Side-chain choices in a minibinder against ribosomal protein uL14m

A methionine on a beta strand lay at the heart of this site on large ribosomal subunit protein uL14m from Neurospora crassa. Around it were other nonpolar side chains, several charged ones and a glutamine-bearing loop. The binder was a helical miniprotein of 91 residues.

Target sequence: MIQLKTMLNCIDNSGAALVECAMVVGQKRHASIGDRIVVVVQKQRGADSAGMAASSAATKVKRGDIRHAVVVRTKQKVQRRDGSVVRFDDNACVLINKAGDPIGSRINGVVGQELRKKKWSKILSMAPMQA

Starting binder sequence: SDDELDEKAEILLRKIYKLIKPKDRKLIYRVFEFINGGRAHYLKYFTDEKLIDKFVEMLVEKIEEKNGEWSEKEFEDLVKELFEKIKKANQ

Here is the predicted structure of the unmutated complex.
């Protein structure tokens, strides 16, 4: 269940590795796949893995930044319209700006199909796979 | 509206986070546990940004008084007290 203090993996190339949920948008306690949350970046991707080259421009966020994010995977079981039940092995998100545009340019990993219903088309187009 | 309450909550979050020392930032989540616990109606009493600033100043001052050493119950009572002060300021 995504709620206050929940840690999420950031699966885009924005520069964040791990974020913590500080607020759920929509005046509710819990977020599902496709919901917008406000997060605090808890861990940056390591400088050694990305920043040793002159091209550190791919790092767009720093530890301690407050950003918006979209939940793209949850550990919580979700029943879909066809009666199937889906849960992911982790909680994951993608960082966005206030306008709803992704901060990064790539998404590394699977995103939940529920993003279609919430019309997160840019995220869906950037993801290599939907489940 | 829910959008207005979300905006006020985010302004509050950002202002507290900017002023509070890094070691004390976990206390921000206790403020938001209070709001998410059904106290969102207090956000409507922030009728202008000066009241948000007043709340933030009072909160940060109290956190500094005890060097961030607050028990959960003590801090919850403090947060409720500060919201009630904002409510009264709207008389």
């Amino acid at each position: 269940m995504i709620q206050l203090k929940t840690m999420l993996n950031c699966i885009d190339n924005s520069g964040a590795a791990l974020v913590e949920c500080a607020m759920v948008v929509g005046q509710k306690r819990h977020a599902s796949i496709g919901d917008r949350i406000v997060v605090v970046v808890q861990k940056q991707r390591g400088a050694d893995s990305a920043g040793m080259a002159a091209s550190s421009a791919a790092t767009k966020v720093k530890r301690g930044d407050i950003r918006h994010a979209v939940v793209v995977r949850t550990k919580q079981k979700v029943q879909r319209r066809d009666g199937s039940v889906v849960r992911f092995d982790d909680n994951a998100c993608v960082l966005i700006n206030k306008a709803g545009d992704p901060i990064g340019s790539r998404i590394n990993g699977v995103v939940g199909q529920e993003l279609r219903k919430k019309k997160w088309s840019k995220i869906l187009s950037m993801a290599p796979m939907q489940a | 509206s829910d959008d207005e309450l979300d905006e006020k909550a985010e302004i509050l979050l950002r202002k507290i986070y900017k002023l509070i020392k890094p070691k004390d930032r976990k206390l921000i989540y206790r403020v938001f546990e209070f709001i998410n616990g059904g106290r969102a109606h207090y956000l409507k009493y922030f009728t202008d940004e000066k009241l948000i600033d007043k709340f933030v100043e009072m909160l940060v001052e109290k956190i500094e008084e005890k060097n961030g050493e607050w028990s959960e119950k003590e801090f919850e009572d403090l947060v409720k007290e500060l919201f009630e002060k904002i409510k009264k300021a709207n008389q």

At the start, binder helix 1 ran from the target's Gln27 loop across that methionine, Met23, to Val40 and Ile66, while helix 2 faced target Leu4, Lys5, Glu20 and Arg29. All structures and binding effects here were computed, and confirming them would take experiments. Every mutation was in the binder, and each variant was compared with the reference, meaning the best design up to that point.

1. Histidine in place of Tyr29 was predicted to impair binding. The helix 2 tyrosine had lain against target Leu4, Lys5, Glu20 and Ala22 and hydrogen-bonded to Glu20, whereas histidine kept only Leu4. The shorter side chain probably could not span this patch to reach the carboxylate, and new contacts elsewhere with target Met23 and Gln27 did not compensate.

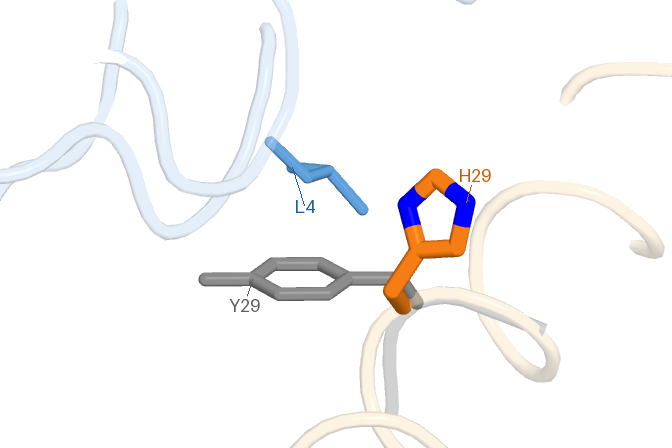
Histidine (orange) in place of Tyr29 (gray), with the old binder overlaid on the new pose and target Leu4 in blue. The close-ups each come from a single predicted structure, whose polar contacts are dashed; only those that persist from model to model count as bonds in the text.

2. Phenylalanine in place of Tyr17, with tyrosine in place of Phe32, scored below the reference. Tyr17 on helix 1 had covered target Val40 and Ile66, and Phe32 on helix 2 had grazed target Leu4 and Ala22. The variant could not be placed reliably on the target, and the effects of removing one hydroxyl and adding another could not be separated.

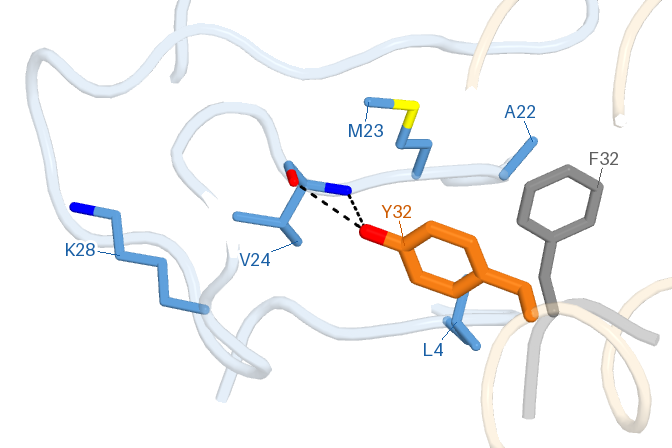
Tyrosine in place of Phe32, with target Leu4, Ala22 and Met23.

3. Aspartate in place of Ser1 was predicted to be neutral. Neither residue held a lasting contact from the binder's N-terminus. Binder Asn36 and Leu43 picked up contacts with target Gln27 to no evident benefit, so the starting design remained the reference.

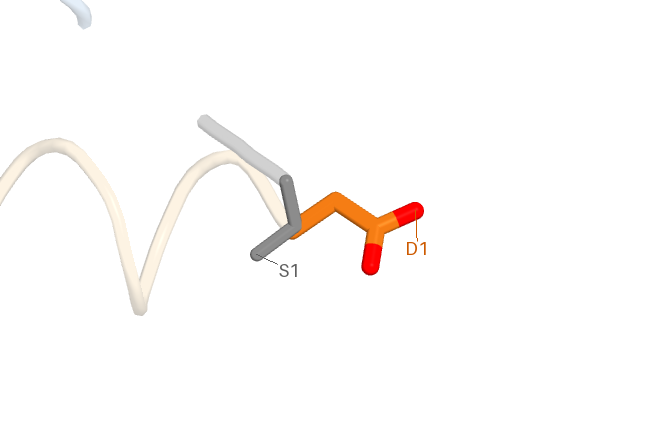
Aspartate in place of Ser1, with no target residue near enough to show.

4. Methionine in place of Ile16 and glutamine in place of Asn36 were together predicted to improve binding. Position 16 on helix 1 had no stable target contact with either residue. On helix 2, Asn36 had made a backbone hydrogen bond to target Arg29, while glutamine rested against both Arg29 and Leu4. Binder Phe32 also gained contact with target Met23. Glutamine's extra methylene may have helped, although an indirect effect of Met16 was also possible. Both mutations were carried forward.

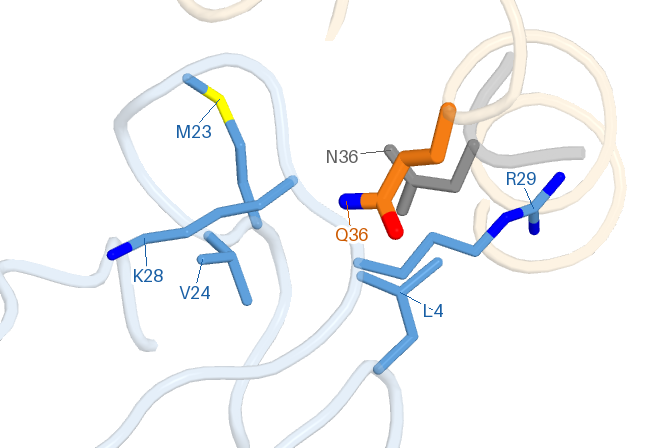
Glutamine in place of Asn36, with target Leu4, Met23 and Arg29.

5. With methionine in place of Phe32, predicted affinity was much higher, and this variant became the reference. Phenylalanine had touched target Leu4 and Met23, and methionine touched just Met23 in this model, so the contacts alone did not explain the gain. A flexible thioether side chain may have fitted this nonpolar surface more comfortably than a rigid ring.

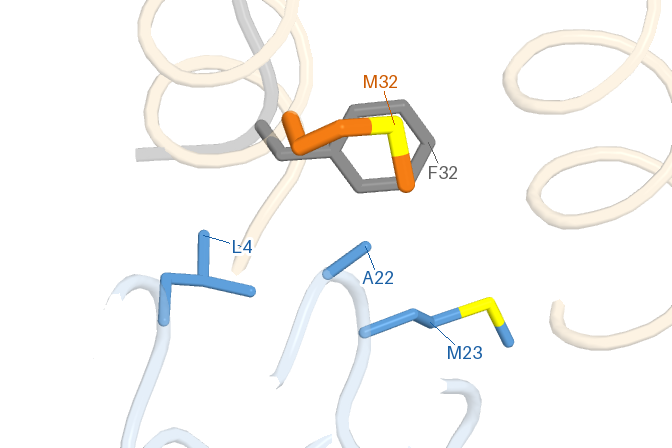
Methionine in place of Phe32, with target Leu4, Ala22 and Met23.

6. Glutamate in place of Asp3, glutamine in place of Ala9, glycine in place of Arg39 and asparagine in place of Asp48 scored slightly above the reference. Only position 9, on helix 1, consistently met the target. Glutamine kept alanine's contact with target Met23 and added a hydrogen bond to Gln27, while binder Glu10 also reached target Met23. The small gain could not be assigned to any one mutation, and all four entered the reference.

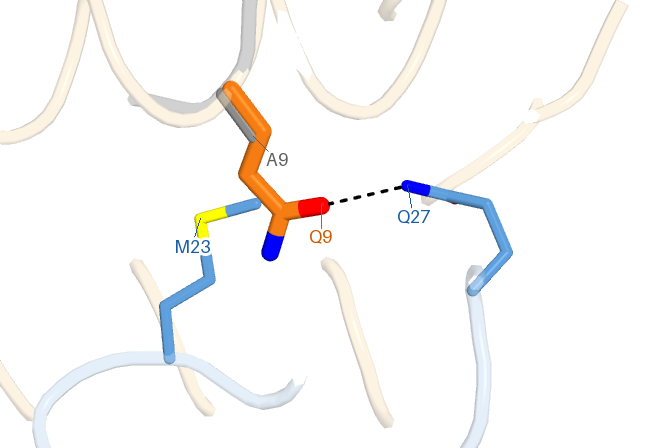
Glutamine in place of Ala9, with target Met23 and Gln27.

7. Alanine in place of Gln9, phenylalanine in place of Tyr17, arginine in place of Gly39 and glutamate in place of Lys73 were predicted to be harmful as a set. Alanine gave up the hydrogen bond to target Gln27, phenylalanine still covered target Val40 and Ile66, and positions 39 and 73 stayed out of the interface. Binder Asp6 also lost its bond to the target's Gln27 backbone, and binder Glu33 its salt bridge to target Lys5. A thinner polar network was a plausible cause, but no single mutation could be blamed.

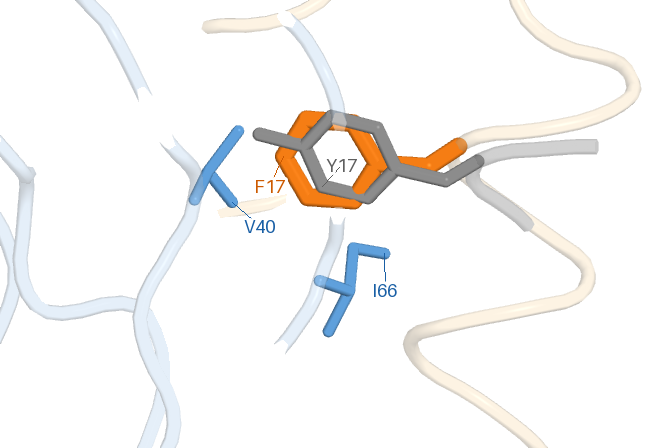
Phenylalanine in place of Tyr17, with target Val40 and Ile66.

8. Proline in place of Asp2, leucine in place of Asp6, asparagine in place of Glu10 and isoleucine in place of Tyr17 scored far below the reference. Along helix 1, Asp2 had touched target Gln27, Asp6 had hydrogen-bonded to target Gly26 and Gln27, Glu10 had bonded to target His68, and Tyr17 had covered target Val40 and Ile66. No trustworthy binding mode emerged. Leucine's lack of a hydrogen-bonding side chain was one likely contributor.

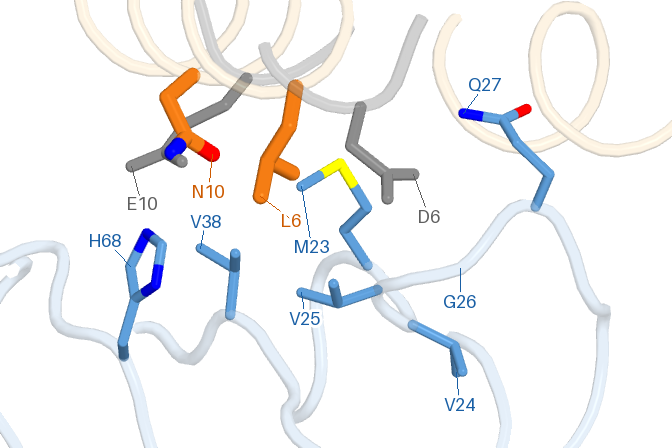
Leucine in place of Asp6 and asparagine in place of Glu10, with target Met23, Gly26, Gln27 and His68.

9. Asparagine in place of Leu43 was predicted to be deleterious. This helix 3 leucine had only brushed target Gln27, and asparagine made no persistent contact, so direct interactions explained little. Elsewhere, binder Gln36 gained a bond to the target's Val24 backbone, but binder Asp6, Glu10 and Met32 lost contacts with the target's Gln27 backbone, Met23 and Leu4, respectively. Leucine may have helped hold the binding helices in position.

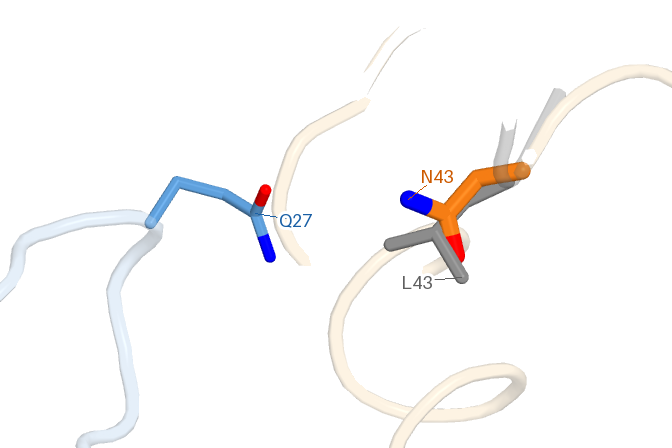
Asparagine in place of Leu43, with target Gln27.

10. Lysine in place of Arg14 was predicted to be harmless. Lysine still leaned on target Ile66 from helix 1 but lacked arginine's hydrogen bond to that residue's backbone, while binder Glu7 gained a salt bridge to target Lys98. The lost bond was apparently either dispensable or offset. The reference kept arginine.

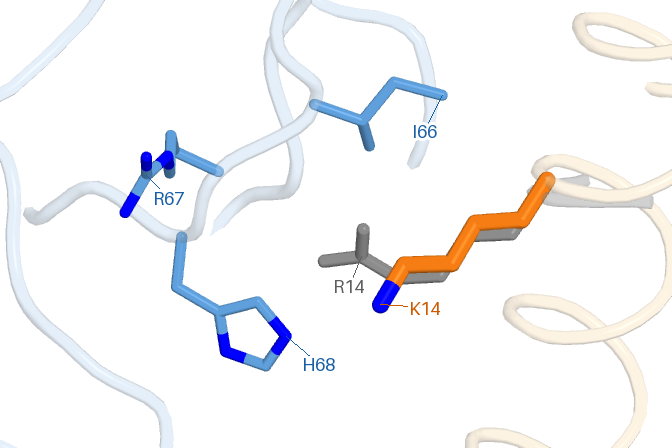
Lysine in place of Arg14, with target Ile66, Arg67 and His68.

11. Aspartate in place of Glu33 left predicted affinity about the same. The helix 2 glutamate had touched target Leu4 and paired with Lys5, whereas aspartate paired with target Arg29. With basic partners available to both, either acid seemed to serve, and glutamate was retained.

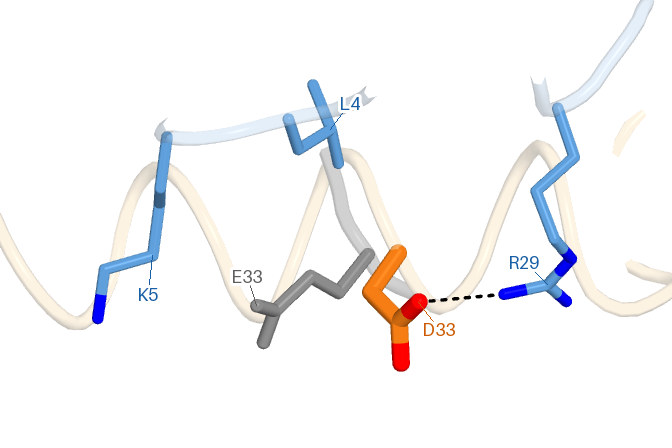
Aspartate in place of Glu33, with target Leu4, Lys5 and Arg29.

12. With tryptophan in place of Asp6, valine in place of Tyr29, glutamate in place of Gln36 and tyrosine in place of Leu43, predicted affinity was much lower. The modelled complex was too uncertain for new contacts to be read. Tryptophan probably could not reproduce aspartate's bonds to the target's Gly26 and Gln27, and valine lacked tyrosine's length and hydroxyl for target Glu20. The new charge beside target Leu4 and Arg29, or the larger ring at position 43, may also have mattered.

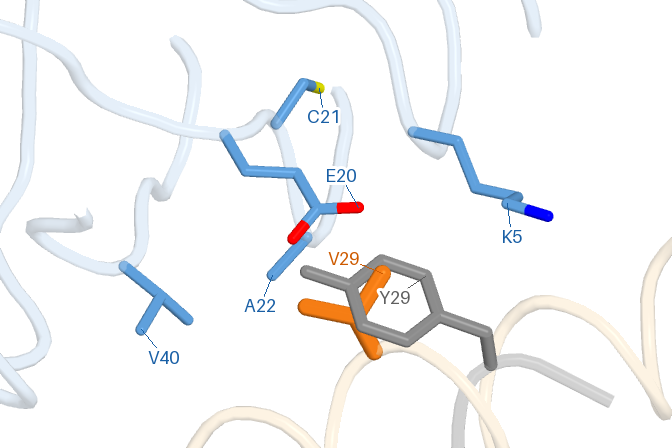
Valine in place of Tyr29, with target Lys5, Glu20 and Ala22.

13. Isoleucine in place of Asp2 scored level with the reference and was not kept. Aspartate had touched target Gln27, and isoleucine touched both Gly26 and Gln27. Tolerance of such different side chains suggested that the tip of helix 1 did not need a charge.

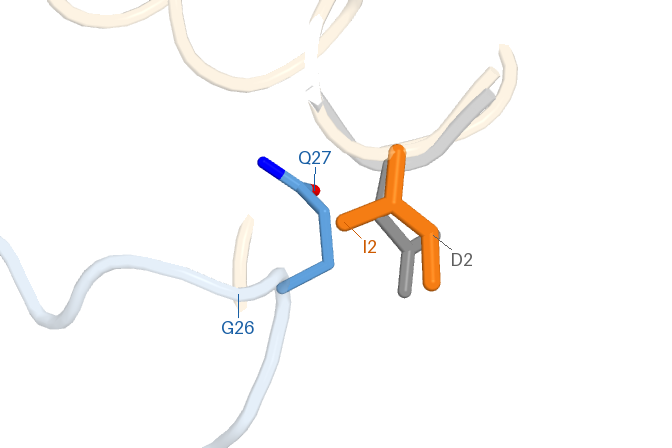
Isoleucine in place of Asp2, with target Gly26 and Gln27.

14. Tyrosine in place of Asp6, valine in place of Tyr17, aspartate in place of Tyr29 and arginine in place of Gln36 were predicted to impair binding severely. No dependable bound arrangement was found, leaving only the old contacts to reason from. The variant removed the carboxylate that had held the target's Gln27 loop and the ring over target Val40 and Ile66. It also risked repulsion by putting an acid near target Glu20 and a base near target Arg29.

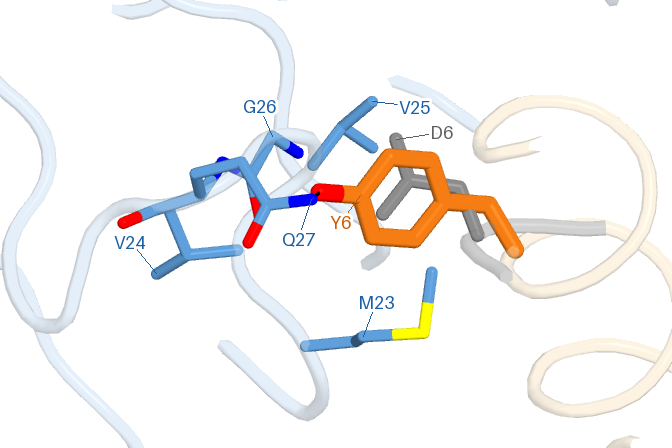
Tyrosine in place of Asp6, with target Met23, Val25, Gly26 and Gln27.

15. Aspartate in place of Leu5, aspartate in place of Glu7, alanine in place of Gln9 and glutamate in place of Arg14 scored below the reference. On helix 1, position 5 largely withdrew from target Gln27, position 9 lost its hydrogen bond to it, and position 7 still had no regular partner. Glu14 exchanged arginine's contacts with target Ile66 for a salt bridge to target Lys98, which binder Glu10 also engaged. These ion pairs apparently did not make up for the losses, which included binder Asp6's bond to the target's Gln27 backbone.

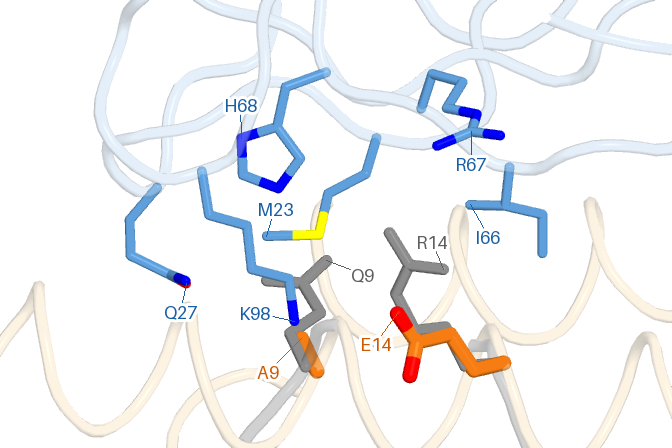
Glutamate in place of Arg14 and alanine in place of Gln9, with target Met23, Gln27, Ile66 and Lys98.

16. Alanine in place of Gln9, on its own, was predicted to be neutral, and the reference stood. Alanine still touched target Met23, although the hydrogen bond to target Gln27 disappeared, as did binder Asp6's bond to that residue's backbone. This mutation alone was therefore unlikely to explain the declines in variants 7 and 15, and glutamine could not be credited with the gain in variant 6.

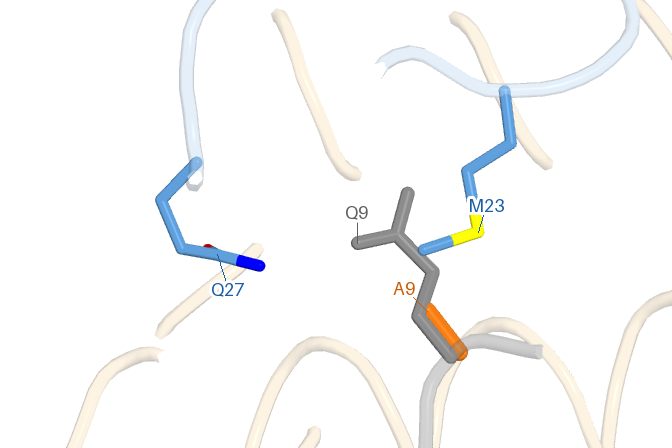
Alanine in place of Gln9, with target Met23 and Gln27.

The best design overall was variant 6, which scored far above the start and had a confidently predicted interface. It carried Met16 and Gln36 from variant 4, Met32 from variant 5, and its own Glu3, Gln9, Gly39 and Asn48.

Final binder sequence: SDEELDEKQEILLRKMYKLIKPKDRKLIYRVMEFIQGGGAHYLKYFTNEKLIDKFVEMLVEKIEEKNGEWSEKEFEDLVKELFEKIKKANQ

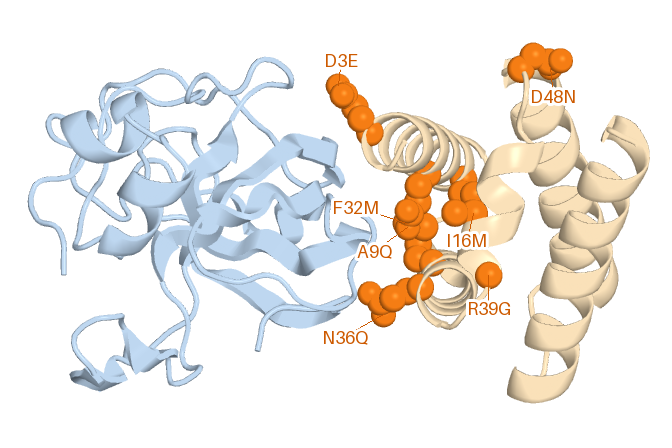
The final complex, with the target in pale blue, the binder in pale orange and side chains that differ from the start as orange spheres.

Taken together, the predictions favored nonpolar packing around target Met23 and Leu4, bordered by polar contacts. The clearest preferences were on binder helix 2: flexible methionine over phenylalanine at position 32, and tyrosine over histidine at 29, where it reached target Glu20. Either acid suited position 33, while glutamine at 36 was favored only as part of a pair. On helix 1, the best models had Asp6 bonded to the target's Gly26 and Gln27, Glu10 to target His68, and Leu5, Leu13 and Tyr17 packed along the surface, although none of these was tested alone. Position 14 accepted either long basic residue, and positions 1, 2 and 9 tolerated the single mutations tried. The predictions argued against asparagine in place of the outlying Leu43, against adding acids at 5 and 14 in the combination tried, and most strongly against sets that put a bulky side chain at position 6 while removing Tyr17 or Tyr29.